# A nanobody against a histidine triad protein

## The target surface

The nanobody covered a mixed surface on a histidine triad (HIT) family protein: a nonpolar patch rich in valine, flanked by charged and polar side chains and by a proline-rich C-terminal tail.

The target sequence: MRLTTHEPAGYECPFCSLQNGVFDDHNQASDVVAVTDRAYARVAPKWWPANAGGALVMPRRHVENLYEMKPADGHAVWDLTQQVARAMRLSYGCQGVSMRQHNEPAGDQDVWHLHVQVLPRYRDDRLYQQHLDARWAHVDERRPFADRLRSALPPPNSFV

The starting nanobody: QVQLVESGGALVQPGGSLRLSCAASGFHYIMGIMRWYRQAPGKEREWVAGIILLLPATSYEDSVKGRFTISRDDARNTVYLQMNSLKPEDTAVYYCAADNGPSRRDDDDFYYWGQGTQVTVSS

A model of the two together, with the target as the first chain:
Amino acid sequence: MRLTTHEPAGYECPFCSLQNGVFDDHNQASDVVAVTDRAYARVAPKWWPANAGGALVMPRRHVENLYEMKPADGHAVWDLTQQVARAMRLSYGCQGVSMRQHNEPAGDQDVWHLHVQVLPRYRDDRLYQQHLDARWAHVDERRPFADRLRSALPPPNSFV
Amino acid sequence: QVQLVESGGALVQPGGSLRLSCAASGFHYIMGIMRWYRQAPGKEREWVAGIILLLPATSYEDSVKGRFTISRDDARNTVYLQMNSLKPEDTAVYYCAADNGPSRRDDDDFYYWGQGTQVTVSS
Repeated sequence: MRLTTHEPAGYECPFCSLQNGVFDDHNQASDVVAVTDRAYARVAPKWWPANAGGALVMPRRHVENLYEMKPADGHAVWDLTQQVARAMRLSYGCQGVSMRQHNEPAGDQDVWHLHVQVLPRYRDDRLYQQHLDARWAHVDERRPFADRLRSALPPPNSFV
Repeated sequence: QVQLVESGGALVQPGGSLRLSCAASGFHYIMGIMRWYRQAPGKEREWVAGIILLLPATSYEDSVKGRFTISRDDARNTVYLQMNSLKPEDTAVYYCAADNGPSRRDDDDFYYWGQGTQVTVSS
């Protein structure tokens, strides 16, 4: 059942476009760190001041929000989220991980394709006091974090 | 429409080598996951190897690690399976399979499959 939609007519989804090889400053092939049958993960282009290298986990299918997500896609997103969080702990030296998923404008959604933010946490980083202080990270800043995550993620054996 | 065409299957002696090809058309290659499966007579189809094209990343079933290598030629939209040190138990029909990412909203479990190519390892 579809409760509501905020996606404009003719929406060019950047997370679908990336999968089809359409790149721009915020969406590069080098951002992608994992792909499974139903989900993929990338380094996020938007970072909070103390939490560099956050990641996004998305269904590969265009799913606008949580209400529209089918169980199979949700399971795949959750499984990959766990793998990304573990890889982040192993490769970033962070002291914890937070996850966020936003729905609708009032829920702070700004891309109309469901994505789970996976954020590295450090003691006293004050992430929730800095909500409005996000910035766009350059591709050269993002690439080292993508390399770390790819190296720490398990081999792609979910093909079966 | 996606089409996959396997080739390169043959009769070889134990210890021999073969290279299988899977040529794809109508496939959005950049985020594709390409897989090789095999099916011996009377057995279920089993996964052999896979490649995530964008990363790239490869993975192999334990019994073929070190003997089989998956590779690609993006210009020809083709994936290869190099099979070395072949054994009688590698005898099977080999299939390539692909998924085509987000363009398929209506069939989550659908892979595109080739027709298969026969590999026979016998003296």

Residues are numbered sequentially along each chain, without an antibody numbering scheme. All structures and binding effects described here were computed, and none was measured.

Of the nanobody's three binding loops, CDR1 reached from target Gln19 across Val35 to Asp37. CDR2 lay against the valines and the tail, and CDR3 faced target Arg60 and Arg61. At each step, a script made several replacements in the best design so far.

## CDR3 and the target's tail

We begin with Gly101→Asn/Arg105→Glu, both in CDR3. Gly101 grazed target Arg60, while Arg105 made a backbone hydrogen bond to target Arg61 and sat near the like-charged Arg2. Predicted affinity was about the same, so the starting design stayed. Asn101 found no steady partner, and Glu105 only brushed Arg61. Relief from repulsion may have offset the lost bond.

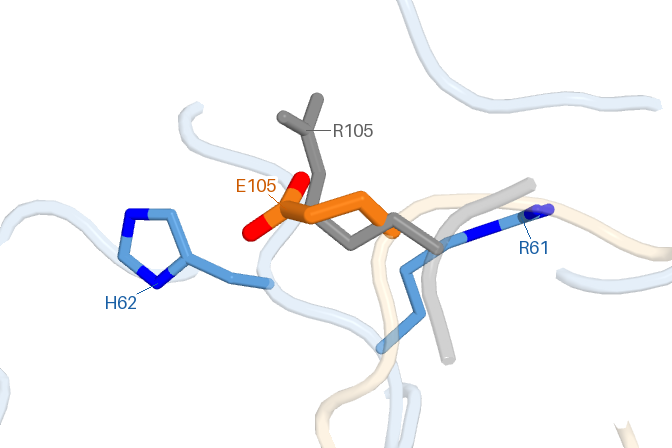
Arg105→Glu near target Arg61 and His62, with the old side chain gray, the new one orange and target residues blue. Only one of the repeated predictions is pictured each time, with dashes for its possible hydrogen bonds; the discussion ignores those that don't recur across predictions.

Next came Ile52→Asp/Ala57→Arg/Arg105→Asp. In CDR2, Ile52 rested against target Val35, Pro156 and Phe159, and Ala57 against Pro156; Arg105 still bonded to target Arg61. Predicted binding improved, and all three replacements were carried forward. Arg57 hydrogen-bonded to the backbone of target Arg150, Leu153 and Pro154 and lay along Pro155 and Pro156. Asp52 barely reached Val35, and Asp105 had no steady contact. Arginine's reach toward backbone carbonyls offered a plausible explanation, though removing the positive charge at 105 may also have helped.

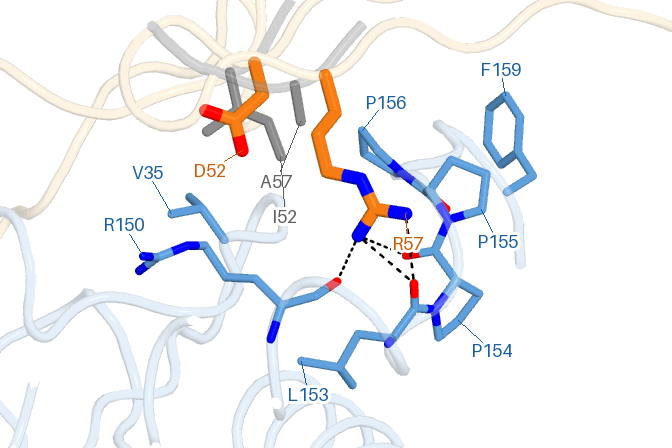
Ala57→Arg and Ile52→Asp with target Val35, Arg150 and the tail.

Arg35→Pro/Ser59→Met/Ser103→Thr followed. Arg35 formed a salt bridge with target Asp37, Ser59 bonded to the backbone of target Pro156, and Ser103 skimmed target Arg61 and His62. In terms of predicted binding, this was a large setback. Met59 lay against Pro156 and Phe159, and Thr103 gained a backbone bond to His62, but Pro35 only grazed Phe159. Losing the salt bridge and the serine's bond probably outweighed those gains.

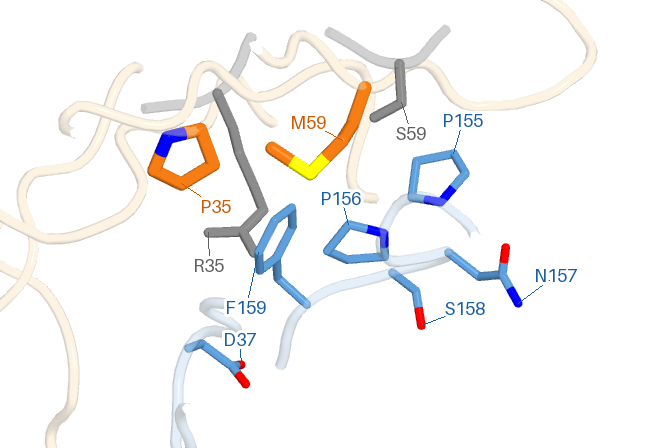
Ser59→Met and Arg35→Pro with target Asp37, Pro156 and Phe159.

## The valine patch and its neighbors

In Tyr29→Leu/Met31→Pro/Phe110→His, the old methionine nestled among target Gln19, Val32, Val35 and Tyr40, its backbone bonded to Arg60. Tyr29 touched target Asn20, and Phe110 touched target Asp37, Arg38 and Arg61. What these replacements did to modelled binding was weaken it greatly. The nanobody could no longer be placed with confidence. Proline may have both vacated the methionine's niche and distorted CDR1.

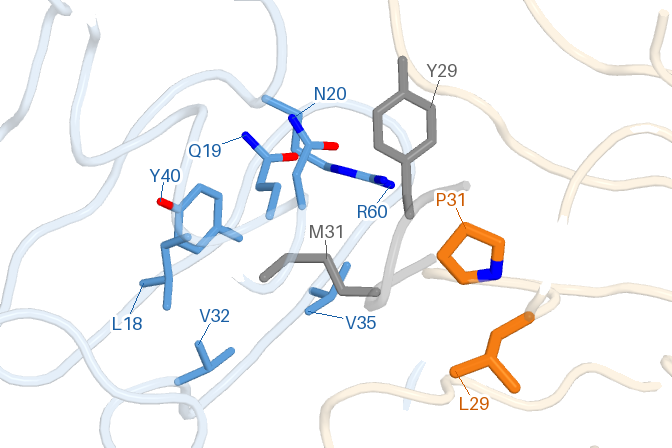
Met31→Pro and Tyr29→Leu, laid onto the earlier design's pose, with target Gln19, Asn20, Val35 and Tyr40.

The next step was Leu54→Tyr/Arg57→Phe/Arg104→His. Leu54 sat on target Val32, Arg57 held the tail's backbone, and Arg104 leaned on target His62. Predicted affinity fell sharply. No reliable pose emerged, leaving the cause open, although a bulky tyrosine may have fitted poorly beside Val32.

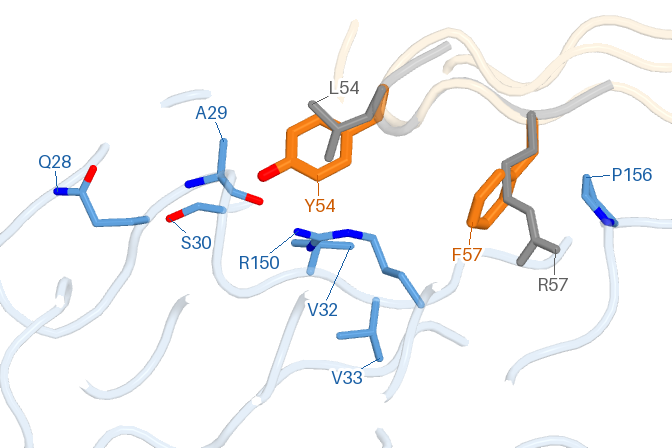
Arg57→Phe and Leu54→Tyr, laid onto the earlier design's pose, with target Val32, Arg150 and Pro156.

Ser59→Met/Asp107→Ala changed the serine bonded to target Pro156 and an aspartate at the fringe of target Arg38 and Arg61. Here, computed binding worsened. Met59 touched target Pro156, Asn157 and Phe159, Ala107 grazed target Lys70, and binder Met31 lost its bond to Arg60. Both variants carrying Met59 had fared poorly, suggesting that nonpolar bulk was no substitute for a small hydrogen-bonding hydroxyl.

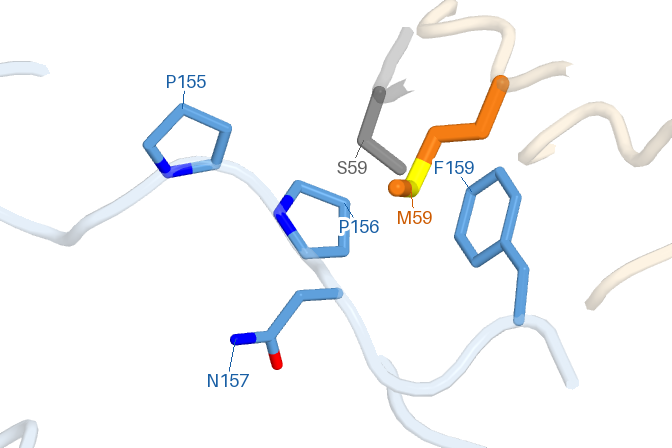
Ser59→Met with target Pro155, Pro156, Asn157 and Phe159.

Then came Ile33→Met/Arg57→Val, where Ile33 touched target Thr36 and Arg57 bonded to the tail. For predicted binding, this was a move backward from the best design so far. Both new side chains met target Phe159, and Val57 also met Pro156. The short valine perhaps offered too little in exchange for arginine's bonds, though Met33 could have shared the blame.

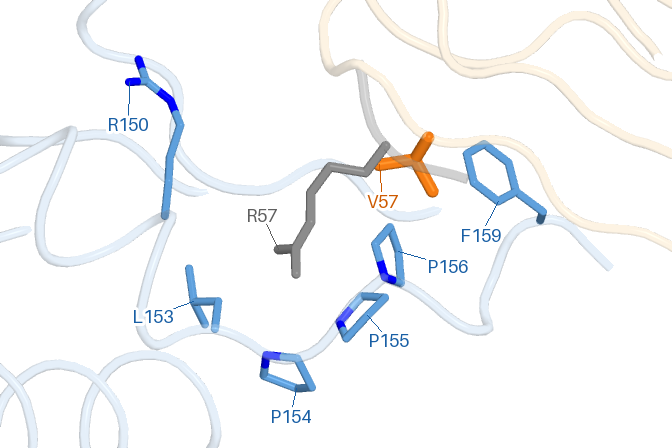
Arg57→Val with target Arg150, Pro154, Pro156 and Phe159.

## The charged rim and the CDR2 edge

Asp99→Lys/Pro102→Gln/Asp107→Tyr fell entirely within CDR3. Asp99 formed a salt bridge with target Arg60, close to the like-charged Asp37. Pro102 touched target Gln19, and Asp107 brushed target Arg38 and Arg61. The effect was to weaken predicted binding severely, with no dependable pose. Putting a positive lysine opposite Arg60 plausibly turned attraction into repulsion.

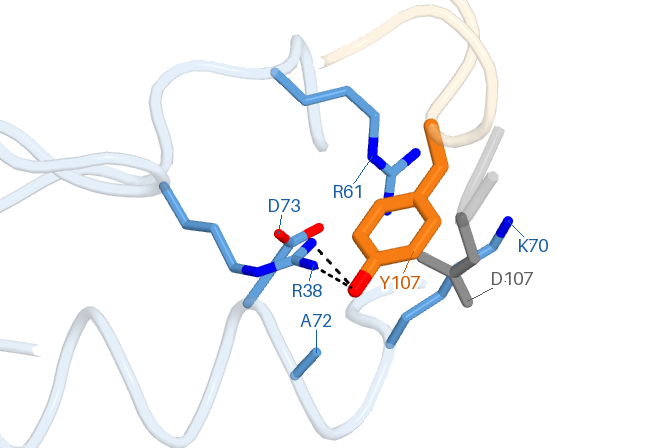
Asp107→Tyr with target Arg38, Arg61 and Lys70.

Next was Asp52→Ile/Ser103→Gly/Phe110→Tyr. Asp52 lightly touched target Val35, Ser103 skimmed target Arg61 and His62, and Phe110 covered target Asp37, Arg38 and Arg61. Predicted affinity declined. Ile52 regained Val35 and Pro156, and Gly103 bonded to the His62 backbone, but Tyr110 barely met the arginines. Binder Tyr29 and Ile30 also lost contacts, so local gains may have come at CDR1's expense.

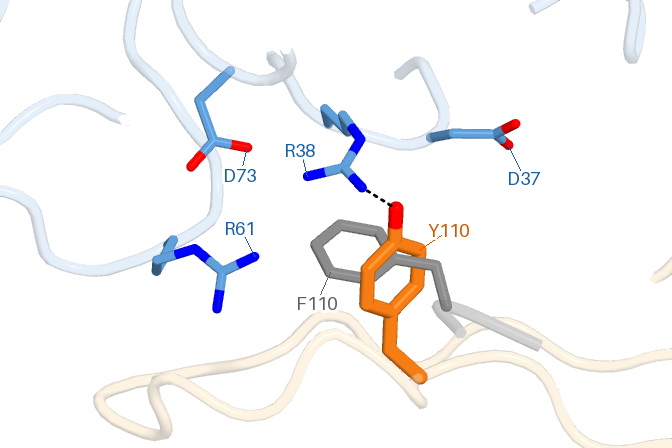
Phe110→Tyr with target Asp37, Arg38, Arg61 and Asp73.

Met31→Leu/Leu54→Arg altered two residues that shared target Val32, with Met31 also reaching Gln19, Val35 and Tyr40. Modelled binding became far worse, and the complex had no trustworthy arrangement. Branched leucine may have fitted less well than flexible methionine, or arginine's charge may have been unwelcome on the nonpolar patch.

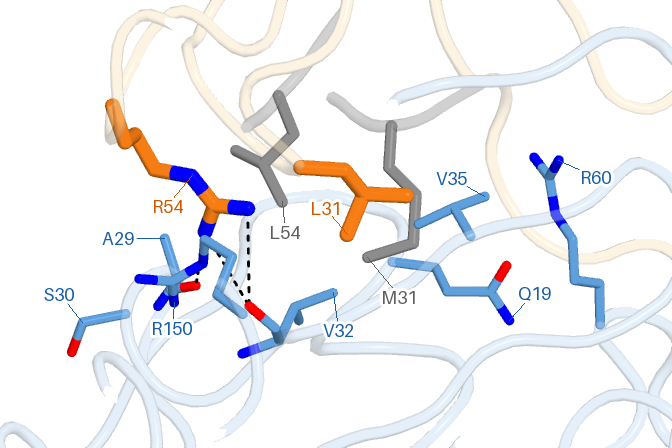
Met31→Leu and Leu54→Arg with target Gln19, Val32 and Val35.

Arg35→Asn/Leu55→Gln/Asp107→Tyr came next. Arg35 paired with target Asp37, Leu55 lay on target Val32 and Val33, and Asp107 grazed target Arg38 and Arg61. In predicted binding, the variant fell far behind the best design so far and could not be confidently positioned. Removing the salt bridge was again a suspect, as was a polar glutamine facing the valines.

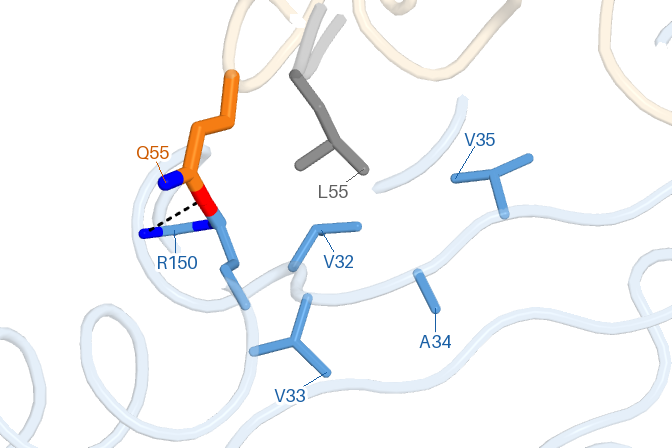
Leu55→Gln with target Val32, Val33, Ala34 and Val35.

In Gly101→Pro/Pro102→Gly/Phe110→Tyr, the glycine had brushed target Arg60, the proline had touched Gln19, and the phenylalanine had covered Asp37, Arg38 and Arg61. What this did to computed binding was weaken it markedly. Yet Pro101 met Gln19 and Arg60, Gly102 bonded to the Arg60 backbone, and Tyr110 hydrogen-bonded to target Arg38, Arg61 and Asp73. Binder Ile30 lost its backbone bond to Gln19, and Ile33 and Leu55 lost some packing, but the contacts did not readily explain so large a drop.

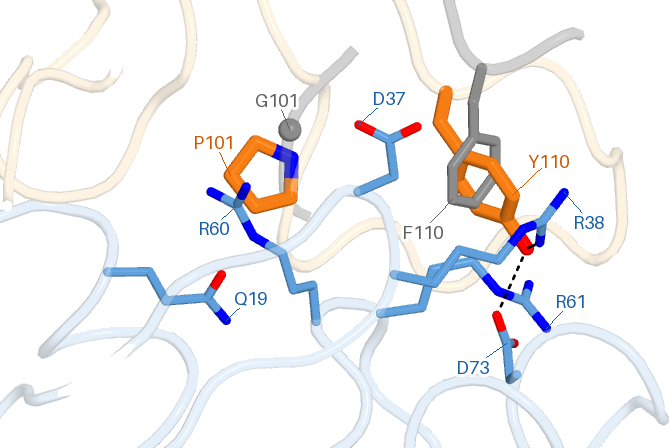
Phe110→Tyr and Gly101→Pro with target Gln19, Arg38, Arg60, Arg61 and Asp73.

The following step was Met31→Leu/Leu53→Asp/Phe110→Tyr. Met31 occupied its niche by the target's valines, Leu53 had no steady partner, and Phe110 lay on the charged rim around target Arg38. Predicted affinity dropped steeply, leaving no credible pose. Leu31 and Tyr110 had each appeared in weaker variants already, so either could have contributed, as could the new charge in CDR2.

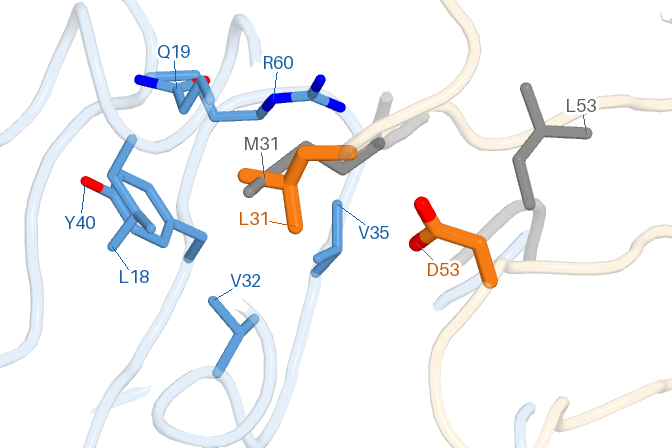
Met31→Leu and Leu53→Asp with target Gln19, Val32, Val35 and Tyr40.

Asp52→Pro/Arg57→Phe/Phe110→Ile involved the light contact with target Val35, the bonds to the tail and the packing on the rim, respectively. Predicted binding roughly held, and the best design so far was unchanged. Pro52 met target Phe159, Phe57 lay on Pro155 and Pro156, and Ile110 made no lasting contact. Aromatic rings pack well against prolines, which may have compensated for arginine's bonds. This also made Phe57 a less likely sole cause of the earlier loss alongside Tyr54 and His104.

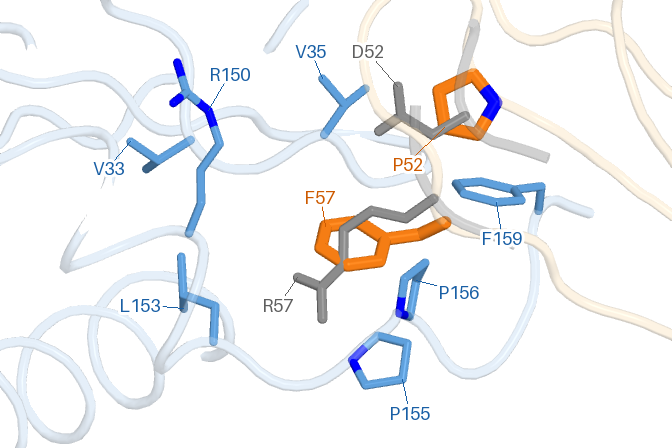
Arg57→Phe and Asp52→Pro with target Val35, Pro155, Pro156 and Phe159.

## Around target Gln19, Asp37 and Arg60

We turn to Gly32→Ala/Tyr111→Leu. Gly32, in CDR1, grazed target Val35 and Arg60, while Tyr111, in CDR3, touched and hydrogen-bonded to target Asp37. In terms of predicted binding, this was an improvement, and both replacements were kept. Ala32 only brushed Arg60, and Leu111 had no steady contact, but binder Tyr29 gained hydrogen bonds to target Gln19 and Arg60. The benefit may have been indirect, perhaps because alanine restrained CDR1 more than glycine had.

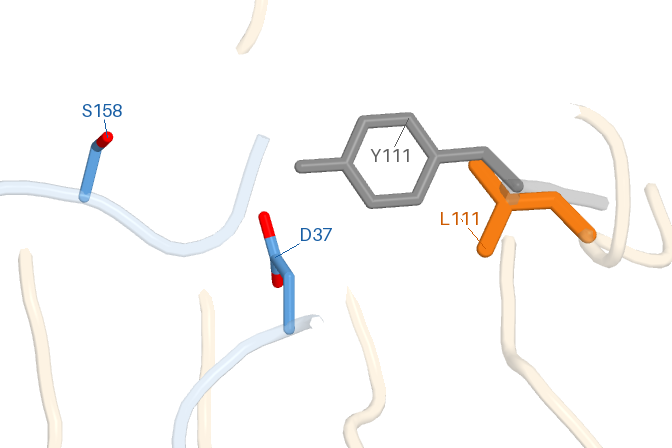
Tyr111→Leu with target Asp37 and Ser158.

Arg57→Ser/Pro102→Leu/Asp107→Leu was made on that design. There, Arg57 bonded to the backbone of target Arg150, Leu153 and Pro154, Pro102 rested on target Arg60 and Arg61, and Asp107 formed a salt bridge with target Lys70. The replacements greatly weakened modelled binding, and no convincing pose remained. Serine offered neither arginine's reach nor a ring's broad face, and leucine could not keep the salt bridge; either loss might have mattered.

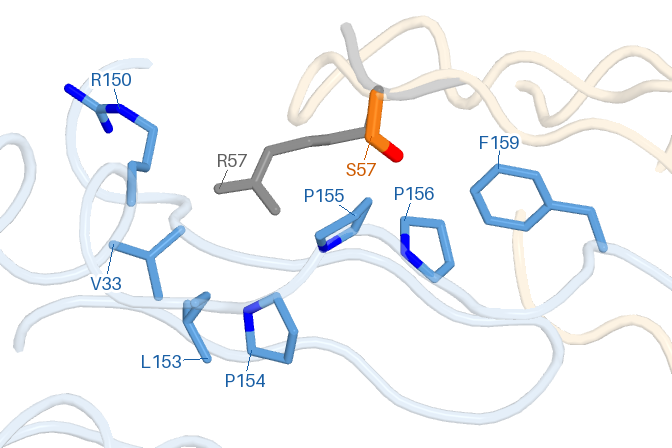
Arg57→Ser, laid onto the earlier design's pose, with target Arg150, Leu153 and Pro154.

Then came His28→Lys/Tyr29→Ser/Pro102→Ala. His28 skimmed target Asn20, Tyr29 bonded to and lay against target Gln19 and Arg60, and Pro102 touched Arg60 and Arg61. Predicted affinity rose, and all three were carried forward. Ser29 hydrogen-bonded to the Gln19 backbone, while Lys28 and Ala102 made only glancing contacts and Arg57 lost its bond to target Leu153. A small serine may have let CDR1 sit more comfortably, though its effect was not isolated.

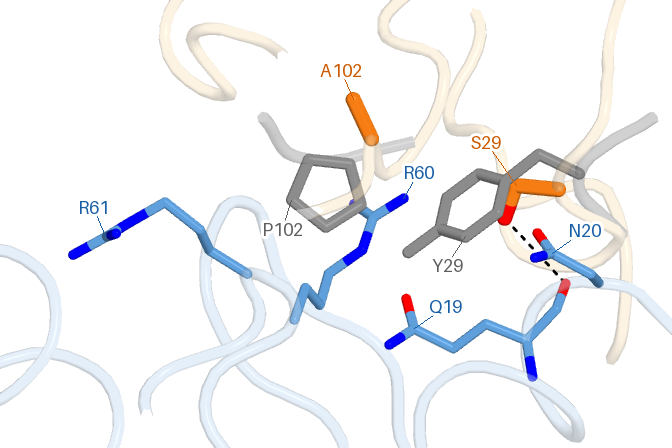
Tyr29→Ser and Pro102→Ala with target Gln19, Asn20, Arg60 and Arg61.

In Met31→Gly/Leu54→Arg/Arg104→Gly, the methionine and leucine had covered the valine patch, while Arg104 had paired with target Glu7 and bonded to His62. Computed binding worsened drastically, and the nanobody's placement became uncertain. Stripping away two interacting side chains while putting a charge beside target Val32 probably removed too much support.

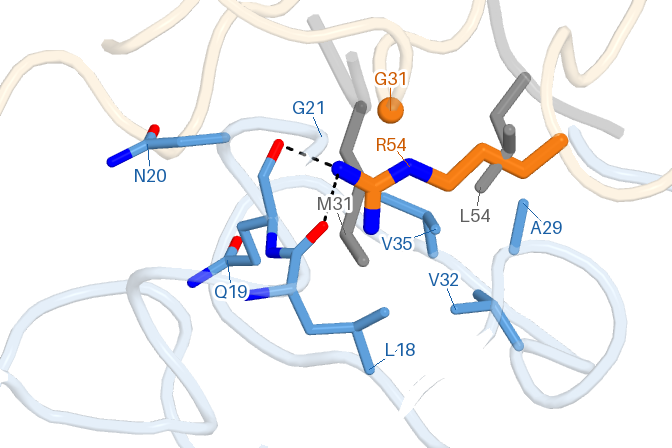
Met31→Gly and Leu54→Arg with target Gln19, Ala29, Val32 and Val35.

## The whole interface

The best design overall combined Ile52→Asp/Ala57→Arg/Arg105→Asp, Gly32→Ala/Tyr111→Leu and His28→Lys/Tyr29→Ser/Pro102→Ala. Its predicted binding was far better than that of the start, and its interface was modelled with confidence.

Its sequence: QVQLVESGGALVQPGGSLRLSCAASGFKSIMAIMRWYRQAPGKEREWVAGIDLLLPRTSYEDSVKGRFTISRDDARNTVYLQMNSLKPEDTAVYYCAADNGASRDDDDDFLYWGQGTQVTVSS

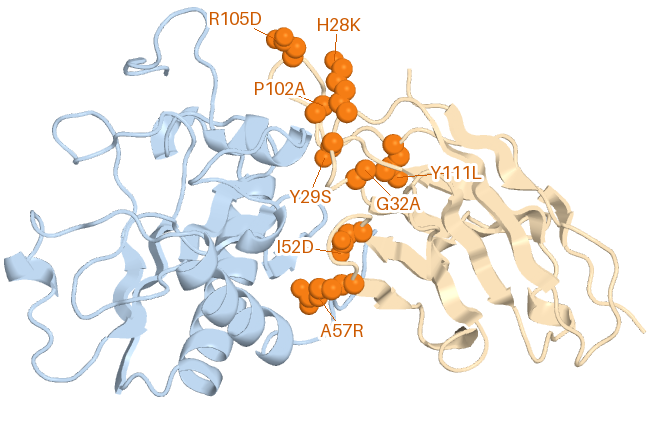
The final complex, with the target pale blue, the binder pale orange and side chains that differ from the start as orange spheres.

So what did this target want from a binder? Replacements always came in groups, so preferences at single positions remain inferences. At the center, the predictions favored nonpolar side chains over the target's valines: Met31, Ile33, Leu54 and Leu55. Beside them, binder Ser29 and Ile30 held the backbone of target Gln19.

Around that center, they favored complementary charges: binder Arg35 against target Asp37, Asp99 against target Arg60, Arg104 against target Glu7, and Asp108 and Asp109 against target Arg38. Along the tail, they favored a small hydrogen-bonding serine at binder position 59, framework Trp47 against target Phe159, and a long arginine at 57, where phenylalanine was tolerated in one combination.

The predictions argued against variants that replaced Met31 or Leu54, broke the salt bridges of Arg35 or Asp99, shortened residue 57, or carried Met59 or Tyr110. Extra hydrogen bonds in CDR3 were no guarantee of better predicted binding when CDR1 lost contacts at the same time.